Researcher: The target is the bacterial ribosomal silencing factor RsfS, and the binder is a nanobody, each chain numbered sequentially from its first residue.
Target sequence: MTVRLSAEHKARQAAQAALEKTAMDVMVLDVQRLSSVTDYFLVCSGKSTTHVQTISEAIREGLKAQGVRPLHAEGVAESGWVLLDYGDVLVHIFLEDTRLYYALERLWGDAPTLSLEA
Starting binder sequence: QVQLQESGGGLVQAGGSLRLSCAASGNIHKLIIAGWYRQAPGKERELVASIVITGTALYADSVKGRFTISRDNAKNTVYLQMNSLKPEDTAVYYCAALIQLPPDGDSDPPKIPLYWGQGTQVTVSS

This is the structural model for those sequences.
Amino acid sequence: MTVRLSAEHKARQAAQAALEKTAMDVMVLDVQRLSSVTDYFLVCSGKSTTHVQTISEAIREGLKAQGVRPLHAEGVAESGWVLLDYGDVLVHIFLEDTRLYYALERLWGDAPTLSLEA
Amino acid sequence: QVQLQESGGGLVQAGGSLRLSCAASGNIHKLIIAGWYRQAPGKERELVASIVITGTALYADSVKGRFTISRDNAKNTVYLQMNSLKPEDTAVYYCAALIQLPPDGDSDPPKIPLYWGQGTQVTVSS
């Protein structure tokens, strides 16, 4: 029987993969008290569509190395937004837009954030 | 121009139900994230519920089990079913959405602005 990775472990692994590719404004929101099905949102930004693609690939490969694959994916880097749905972790990668990033905080209220300090 | 229009507010007795709708109109590619927010007199605006394009929903503790957010992607419409209403649910309810616009010629990357509706009053009498 394979050991199943916790949602927190998956979220932290995804965040680390994003940080290794210099993703901007990386944030893990703990939405366990807000959702019955999803435990964490990872939100981050890339400087260009190529950078968004690089971040997306790094997250996918990092989790794939642990035997984890997305249930669903939406968007493409060229559209300025990519979503990777791992069920208990939802990953949002946006093309950098200072105004857009501020808007995200207003959408999800006061959901707590995980500390990503090494 | 993209606009959000709320409907479905009104006066209802405690224990009753209302269903709010938020229709997005205009030249829209995708409605990525939407939510309902409320502001009672003298209080700060608070999240009630939000929903991502995949259907994943978030709820404030105060409304869990009583409210259900849903979306119809074909109609670019978001709904809030409010059951077992209490007087403390009395507020102006606002819809907000993060909306991806269609590409704008050969200009650099697509825009995903945040829009707010004008609000709809919900009043719950005891």
């Amino acid at each position: 029987m394979t050991v199943r990775l916790s949602a927190e472990h998956k979220a932290r692994q995804a965040a680390q993969a994003a940080l290794e590719k210099t993703a901007m404004d990386v944030m893990v929101l703990d939405v366990q008290r807000l959702s019955s099905v999803t435990d964490y949102f990872l939100v981050c930004s890339g400087k260009s569509t190529t950078h968004v693609q690089t971040i997306s690939e790094a997250i996918r490969e990092g989790l794939k190395a642990q035997g984890v694959r997305p249930l669903h994916a939406e968007g493409v880097a060229e559209s300025g937004w990519v979503l990777l749905d791992y069920g208990d972790v939802l990953v949002h990668i946006f093309l950098e837009d200072t105004r857009l990033y501020y808007a995200l905080e207003r959408l999800w209220g006061d959901a707590p954030t995980l500390s990503l300090e090494a | 121009q993209v606009q959000l229009q709320e409907s479905g507010g009104g006066l209802v007795q405690a224990g009753g139900s209302l269903r709010l709708s938020c229709a997005a109109s205009g030249n829209i590619h995708k409605l990525i994230i939407a939510g309902w927010y409320r502001q009672a007199p003298g209080k700060e605006r608070e999240l009630v519920a939000s929903i991502v394009i995949t259907g994943t929903a978030l709820y404030a503790d105060s409304v869990k089990g009583r409210f259900t957010i849903s979306r119809d992607n074909a109609k670019n419409t978001v709904y809030l079913q409010m059951n077992s209403l209490k007087p403390e649910d009395t507020a102006v309810y606002y819809c907000a959405a993060l909306i991806q616009l269609p590409p704008d010629g050969d200009s650099d990357p697509p825009k995903i602005p945040l829009y707010w509706g004008q609000g709809t009053q919900v009043t719950v009498s005891s």
Every structure here, and every gain, loss or null result, is a computed estimate, not a measurement.

Researcher: The first design carries three mutations: T56→S in CDR2, with L98→I and P110→N in CDR3. After these, how well does this binder bind?

Modeller: Probably less well than before, so the starting sequence remains the working design. In it, the binder's T56 rests against the target's L90, L98 sits among F94, L100 and L107, and P110 lies against S79. The model can't place the mutated complex confidently, so the new contacts are unknown. Three changes arrive together, and the loss can't be pinned on any one of them.

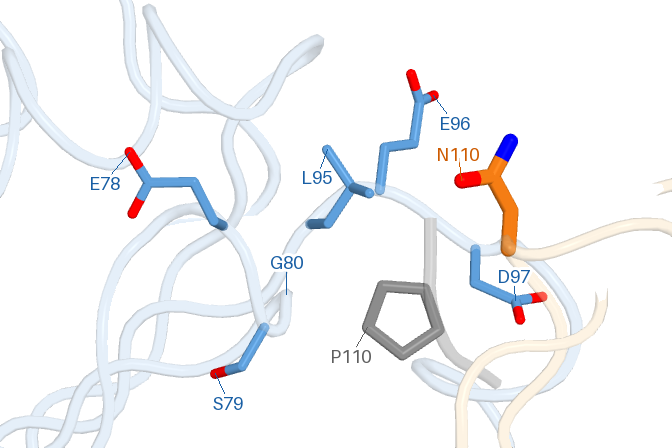
Close-up of the binder's P110→N, laid onto the earlier design's pose, with the old side chain in gray, the new one in orange and the target's S79, G80 and L95 among the residues in blue. The close-ups each come from a single predicted structure, whose polar contacts are dashed; the text counts only contacts that most of the models share.

Researcher: Take T56→V alone, in CDR2. Predict its outcome on complex formation with the target.

Modeller: Complex formation is predicted to be strongly favoured, and V56 enters the working design. T56 touches only the target's L90; V56 keeps that contact and adds F41. Elsewhere, the binder's S50 gains a hydrogen bond to W108 and V52 reaches H92, while K30 loses its salt bridge with E74. A likely reason is that valine, being fully nonpolar, suits a leucine and a phenylalanine better than threonine with its hydroxyl. Only one residue changes, so the predicted gain belongs to this mutation.

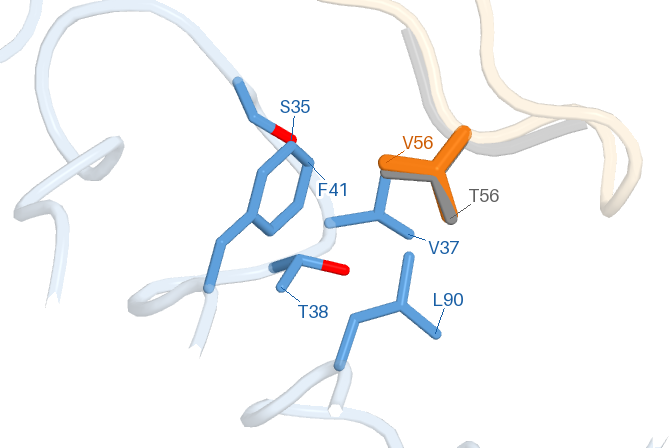
Close-up of the binder's T56→V beside the target's F41 and L90.

Researcher: Now S50→R and Y59→H, both in CDR2. In a hypothetical where the working design acquires them, which direction would binding move?

Modeller: Downward, most likely, and by a large margin; the working design stays as it is. Before the change, the binder's S50 hydrogen-bonds to the target's W108, and Y59 pairs backbone to backbone with L34. Afterwards no placement of the complex is trustworthy, so neither contact can be followed. Arginine is far larger than serine and charged, which may be hard to fit at position 50, but the histidine could share the blame.

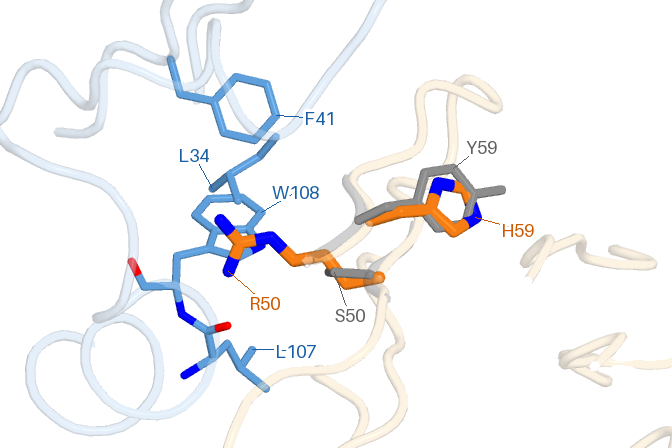
Close-up of the binder's S50→R and Y59→H, laid onto the earlier design's pose, near the target's L34, F41, L107 and W108.

Researcher: Next, I33→F in CDR1 with I112→L in CDR3. Do they favour binding or disfavour it?

Modeller: They disfavour it, strongly, by the model's estimate, and neither is kept. In the working design, the binder's I33 lies against the target's L107 and W108, and I112 against W81 and F94. Both replacements are still nonpolar, yet the model finds no reliable pose. Perhaps size and shape matter here as well as greasiness, since phenylalanine is bulkier than isoleucine. The pair was changed together, so the fault can't be assigned.

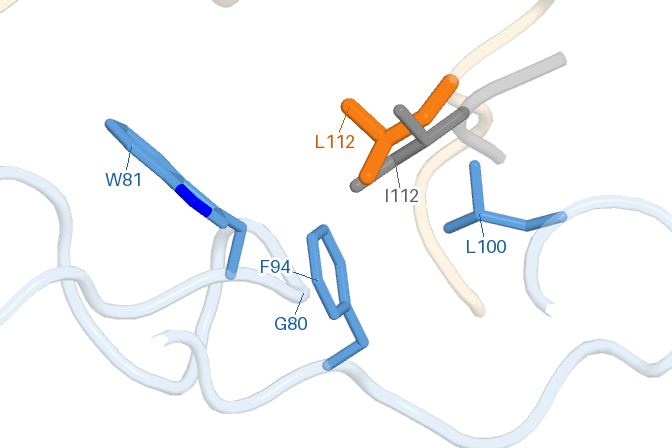
Close-up of the binder's I112→L near the target's W81, F94 and L100.

Researcher: Three mutations again: L31→P in CDR1, T54→N in CDR2 and P109→R in CDR3. After these, how well does this binder bind?

Modeller: Probably better than before, and all three join the working design. The binder's T54 only leans on the target's L83; N54 keeps that and adds a hydrogen bond to D85. P109 touches L95; R109 keeps the touch and adds a hydrogen bond to the backbone of E96. Position 31 has no steady contact before or after. V52 also gains L83, while I112 lets go of F94. The new polar contacts plausibly help, though the three mutations can't be ranked.

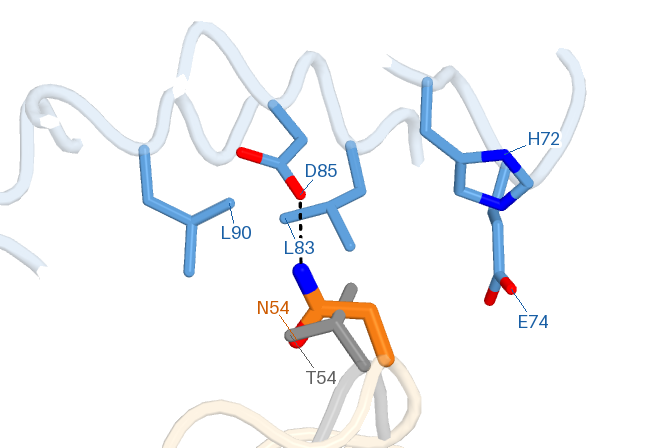
Close-up of the binder's T54→N beside the target's L83 and D85.

Researcher: In CDR3, S107→D and I112→T. Predict their outcome on complex formation with the target.

Modeller: Complex formation is predicted to be favoured, and both mutations are carried forward. The local contacts don't explain why: position 107 touches nothing steadily in either version, and T112 gives up the hold that I112 had on the target's W81. The gains appear elsewhere. The binder's I32 now reaches F94 as well as W81, and R109 forms a salt bridge with E96. Those shifts may account for the improvement, but which mutation brings them about is unresolved.

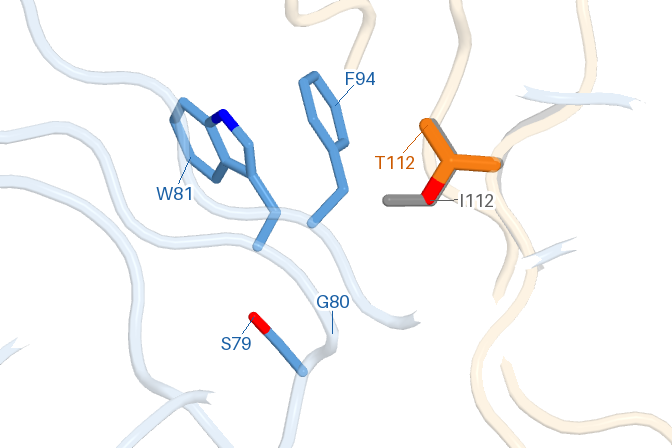
Close-up of the binder's I112→T near the target's W81 and F94.

Researcher: Staying in CDR3, consider R109→Q and P110→S. In a hypothetical where the working design acquires them, which direction would binding move?

Modeller: Downward, most likely, so R109 and P110 stay. The binder's R109 lies along the target's L95, hydrogen-bonds to the backbone of E96 and forms a salt bridge with E96; Q109 keeps only a faint touch on L95. P110 nestles among T49, S79, G80 and L95, whereas S110 shows just a hydrogen bond to the backbone of S79. V52 also loses L83. Glutamine has no charge with which to answer E96, a probable part of the cost, though the proline's contacts disappear in the same step.

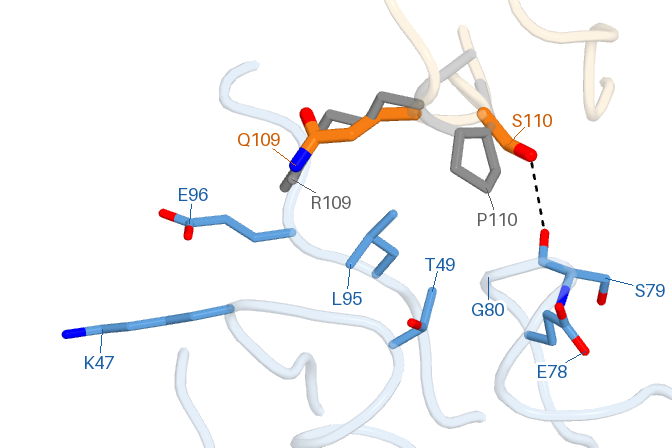
Close-up of the binder's R109→Q and P110→S near the target's T49, S79, L95 and E96.

Researcher: A single mutation, L114→E, at the end of CDR3. Does it favour binding or disfavour it?

Modeller: It disfavours it, strongly, in the prediction, and L114 is retained. The binder's L114 sits against the target's A103 and L107. E114 stays near A103 and even gains a salt bridge with R106, but it loses L107. Further off, I32 drops F94, V52 drops L83, and the bridge between R109 and E96 goes, while V56 picks up V37. The likely lesson is that a charge sits poorly beside nonpolar residues, and one new salt bridge doesn't repay that. With nothing else changed, the predicted loss is this mutation's own.

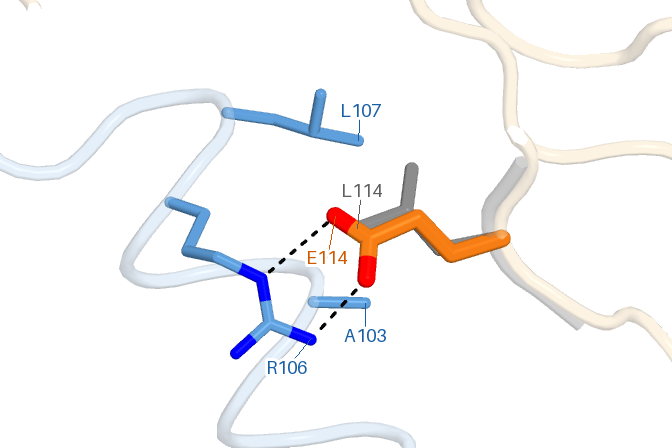
Close-up of the binder's L114→E near the target's A103, R106 and L107.

Researcher: Now I32→L in CDR1 and S50→F in CDR2. After these, how well does this binder bind?

Modeller: Probably much less well than before, and the working design is unchanged. The binder's I32 packs between the target's W81 and F94, and S50 hydrogen-bonds to W108. The mutated complex has no dependable pose. Phenylalanine can't replace serine's hydrogen bond with its side chain and is much larger, so it is a reasonable suspect, but I32→L is not cleared.

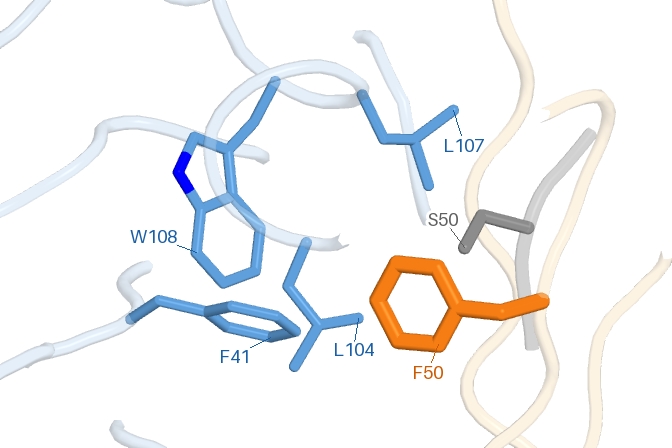
Close-up of the binder's S50→F near the target's F41, L104, L107 and W108.

Researcher: Try I33→V in CDR1 with Y59→R in CDR2. Predict their outcome on complex formation with the target.

Modeller: Complex formation is predicted to be disfavoured, and neither mutation is adopted. Locally, little is lost: the binder's V33 touches the target's L107 as well as the W108 that I33 already meets, and R59 keeps the backbone pairing with L34. L98 also gains L107. The losses lie further away, where I32 leaves F94 and R109 loses its salt bridge with E96. Those may explain the drop, but the contacts don't show which mutation causes them.

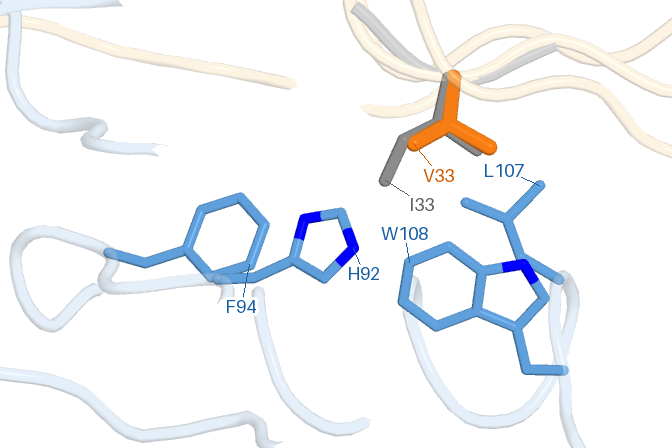
Close-up of the binder's I33→V near the target's L107 and W108.

Researcher: Three in CDR2: I53→D, L58→I and Y59→S. In a hypothetical where the working design acquires them, which direction would binding move?

Modeller: Downward, most likely, and a long way; all three are dropped. The binder's I53 covers the target's W81, L58 fills a pocket of contacts with V31, L34, S35, F41 and W108, and Y59 pairs with L34 through its backbone. None of this can be traced afterwards, because the pose is unreliable. Putting an acidic aspartate where isoleucine meets a tryptophan looks costly, but the other two changes may contribute.

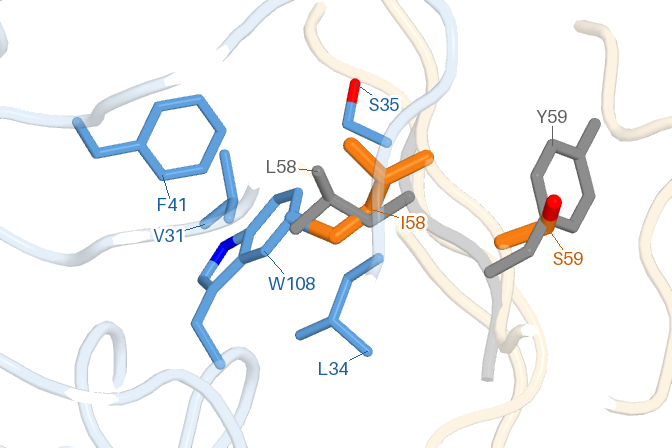
Close-up of the binder's L58→I and Y59→S near the target's V31, L34, S35, F41 and W108.

Researcher: Next, I32→V in CDR1 and S50→R in CDR2. Do they favour binding or disfavour it?

Modeller: They are predicted to disfavour it strongly, so I32 and S50 remain. As before, the binder's I32 meets the target's W81 and F94, and S50 bonds to W108; the altered complex can't be placed with confidence. Valine is only slightly smaller than isoleucine, so the large, charged arginine seems the likelier problem. That is still a guess, because the two are never separated.

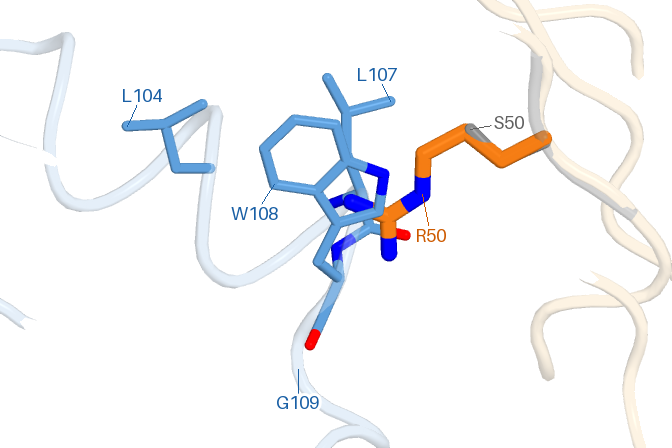
Close-up of the binder's S50→R, laid onto the earlier design's pose, near the target's L104, L107 and W108.

Researcher: Two tryptophans: I33→W in CDR1 and L58→W in CDR2. After these, how well does this binder bind?

Modeller: Probably far less well than before, and neither is taken up. The binder's I33 rests on the target's W108, and L58 touches V31, L34, S35, F41 and W108. With both replaced, the model settles on no credible arrangement. Tryptophan is nonpolar enough for such surroundings but much larger than either original, so crowding is a fair inference, at one site or both.

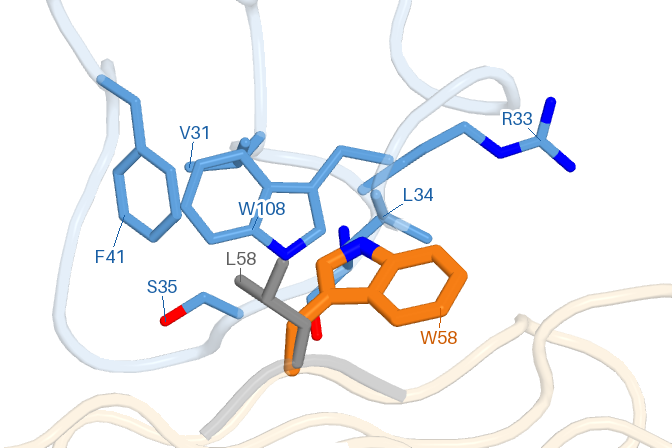
Close-up of the binder's L58→W, laid onto the earlier design's pose, near the target's V31, L34, F41 and W108.

Researcher: Consider I33→L in CDR1 and Y59→N in CDR2. Predict their outcome on complex formation with the target.

Modeller: Complex formation is predicted to be strongly disfavoured, and the working design holds. The contacts explain this poorly. The binder's L33 touches the target's L107 and W108, one more residue than I33 does, and N59 preserves the backbone pairing with L34. The one listed loss is the salt bridge between R109 and E96, which seems small for so large a drop.

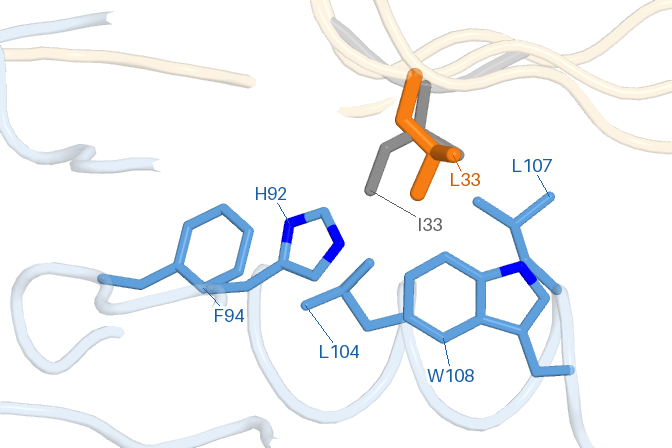
Close-up of the binder's I33→L near the target's L104, L107 and W108.

Researcher: Now N54→T in CDR2, with R109→P and T112→I in CDR3. In a hypothetical where the working design acquires them, which direction would binding move?

Modeller: Downward, most likely, so N54, R109 and T112 all stay. These mutations restore the starting residues at three positions. The binder's T54 still leans on the target's L83 but loses the hydrogen bond to D85. P109 barely grazes L95 and has neither of R109's links to E96. I112 regains W81 and F94, while V52 loses L83. The recovered nonpolar contacts apparently don't make up for the lost polar ones, though the three effects remain entangled.

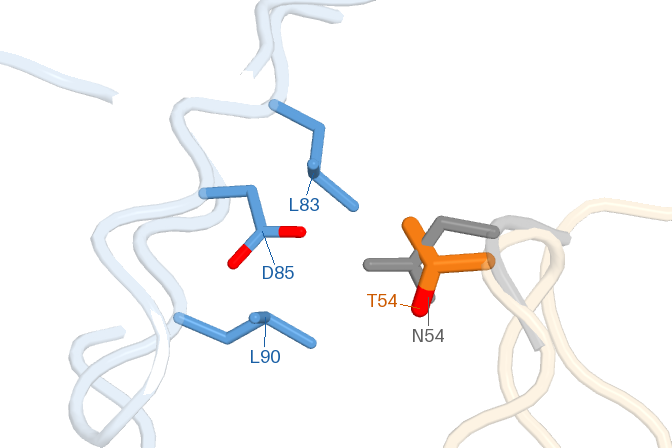
Close-up of the binder's N54→T near the target's L83 and D85.

Researcher: Then K30→Q in CDR1, S50→G in CDR2 and R109→Y in CDR3. Do they favour binding or disfavour it?

Modeller: They disfavour it, strongly, according to the model, and none is kept. Position 30 only brushes the target's W81, as lysine or as glutamine. The binder's G50 has no steady contact, so the hydrogen bond to W108 is gone. Y109 touches T49 and L95 but makes no link to E96. V52 loses L83 and H92, and V56 loses F41, outweighing small framework gains around R106 and L107. Glycine has no side chain to bond with and tyrosine no positive charge, so both may contribute.

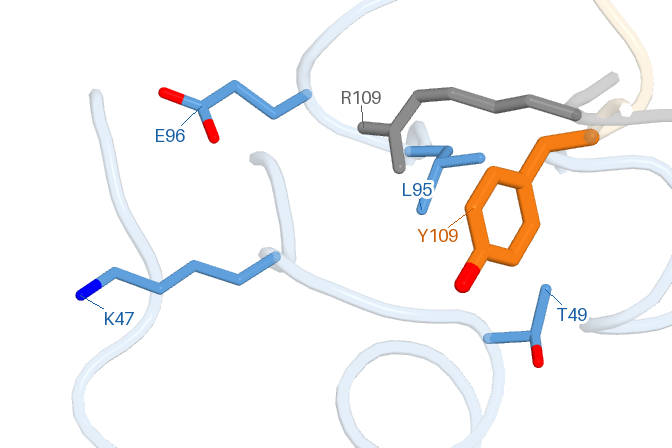
Close-up of the binder's R109→Y near the target's T49, L95 and E96.

Researcher: And I32→R in CDR1 with N54→A in CDR2. After these, how well does this binder bind?

Modeller: Probably much less well than before, and both are rejected. The binder's I32 lies against the target's W81 and F94, while N54 touches L83 and hydrogen-bonds to D85. No confident complex emerges with the replacements. Arginine brings charge to an aromatic, nonpolar spot, and alanine can't make asparagine's side-chain hydrogen bond; either could hurt, and the pair doesn't say which matters more.

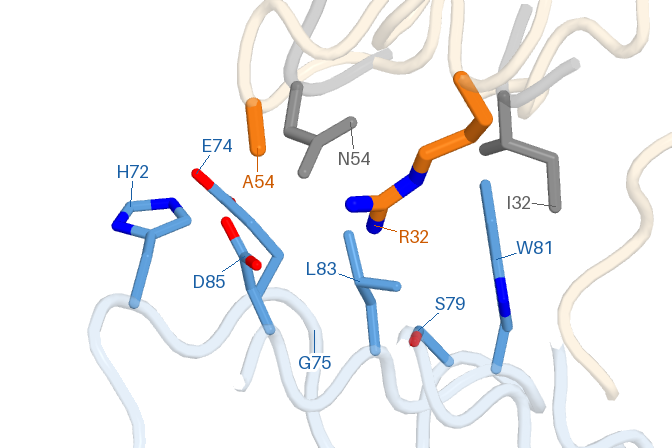
Close-up of the binder's N54→A and I32→R near the target's E74, W81, L83 and D85.

Researcher: Which design stands at the end?

Modeller: The one carrying L31→P, T54→N, T56→V, S107→D, P109→R and I112→T. It is predicted to bind far better than the starting nanobody.
Final binder sequence: QVQLQESGGGLVQAGGSLRLSCAASGNIHKPIIAGWYRQAPGKERELVASIVINGVALYADSVKGRFTISRDNAKNTVYLQMNSLKPEDTAVYYCAALIQLPPDGDDDRPKTPLYWGQGTQVTVSS

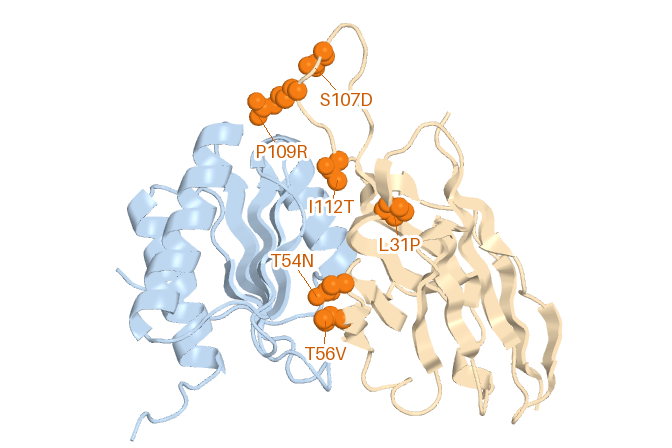
The whole final complex, with the target in pale blue, the binder in pale orange and the side chains that differ from the start as orange spheres.

Researcher: So what does this target want from a binder?

Modeller: The predictions favour a nonpolar core with a few well-placed polar contacts around it. Two lessons come from mutations tested alone. Position 56 favours compact, nonpolar valine against the target's F41 and L90, and position 114 favours leucine against A103 and L107, where a glutamate is costly.

The rest is less certain, because mutations came together. I32 and I53 cover W81, I33 meets W108, and L58 touches five target residues; every replacement tried at these positions sits in a losing design, including other nonpolar ones. The safest reading is to keep these side chains, and to avoid charge at 32 and 53 and tryptophan at 33 and 58. Position 50 seems to want a small side chain that can hydrogen-bond to W108: arginine, phenylalanine and glycine all appear in designs predicted to be far worse.

At the polar edge, the predictions favour asparagine at 54, facing D85, and arginine at 109, facing E96. Glutamine, proline and tyrosine at 109 all lose the links to E96. Proline at 110 also looks worth keeping. At 59, the pairing with L34 runs through the backbone and survives as arginine or asparagine, yet no replacement for tyrosine appears in a winning design.

Position 112 is a caution against counting contacts: threonine touches nothing steadily, yet it arrives in an improved design, while isoleucine regains its contacts in a poorer one. Both times other mutations came along, so that preference remains tentative.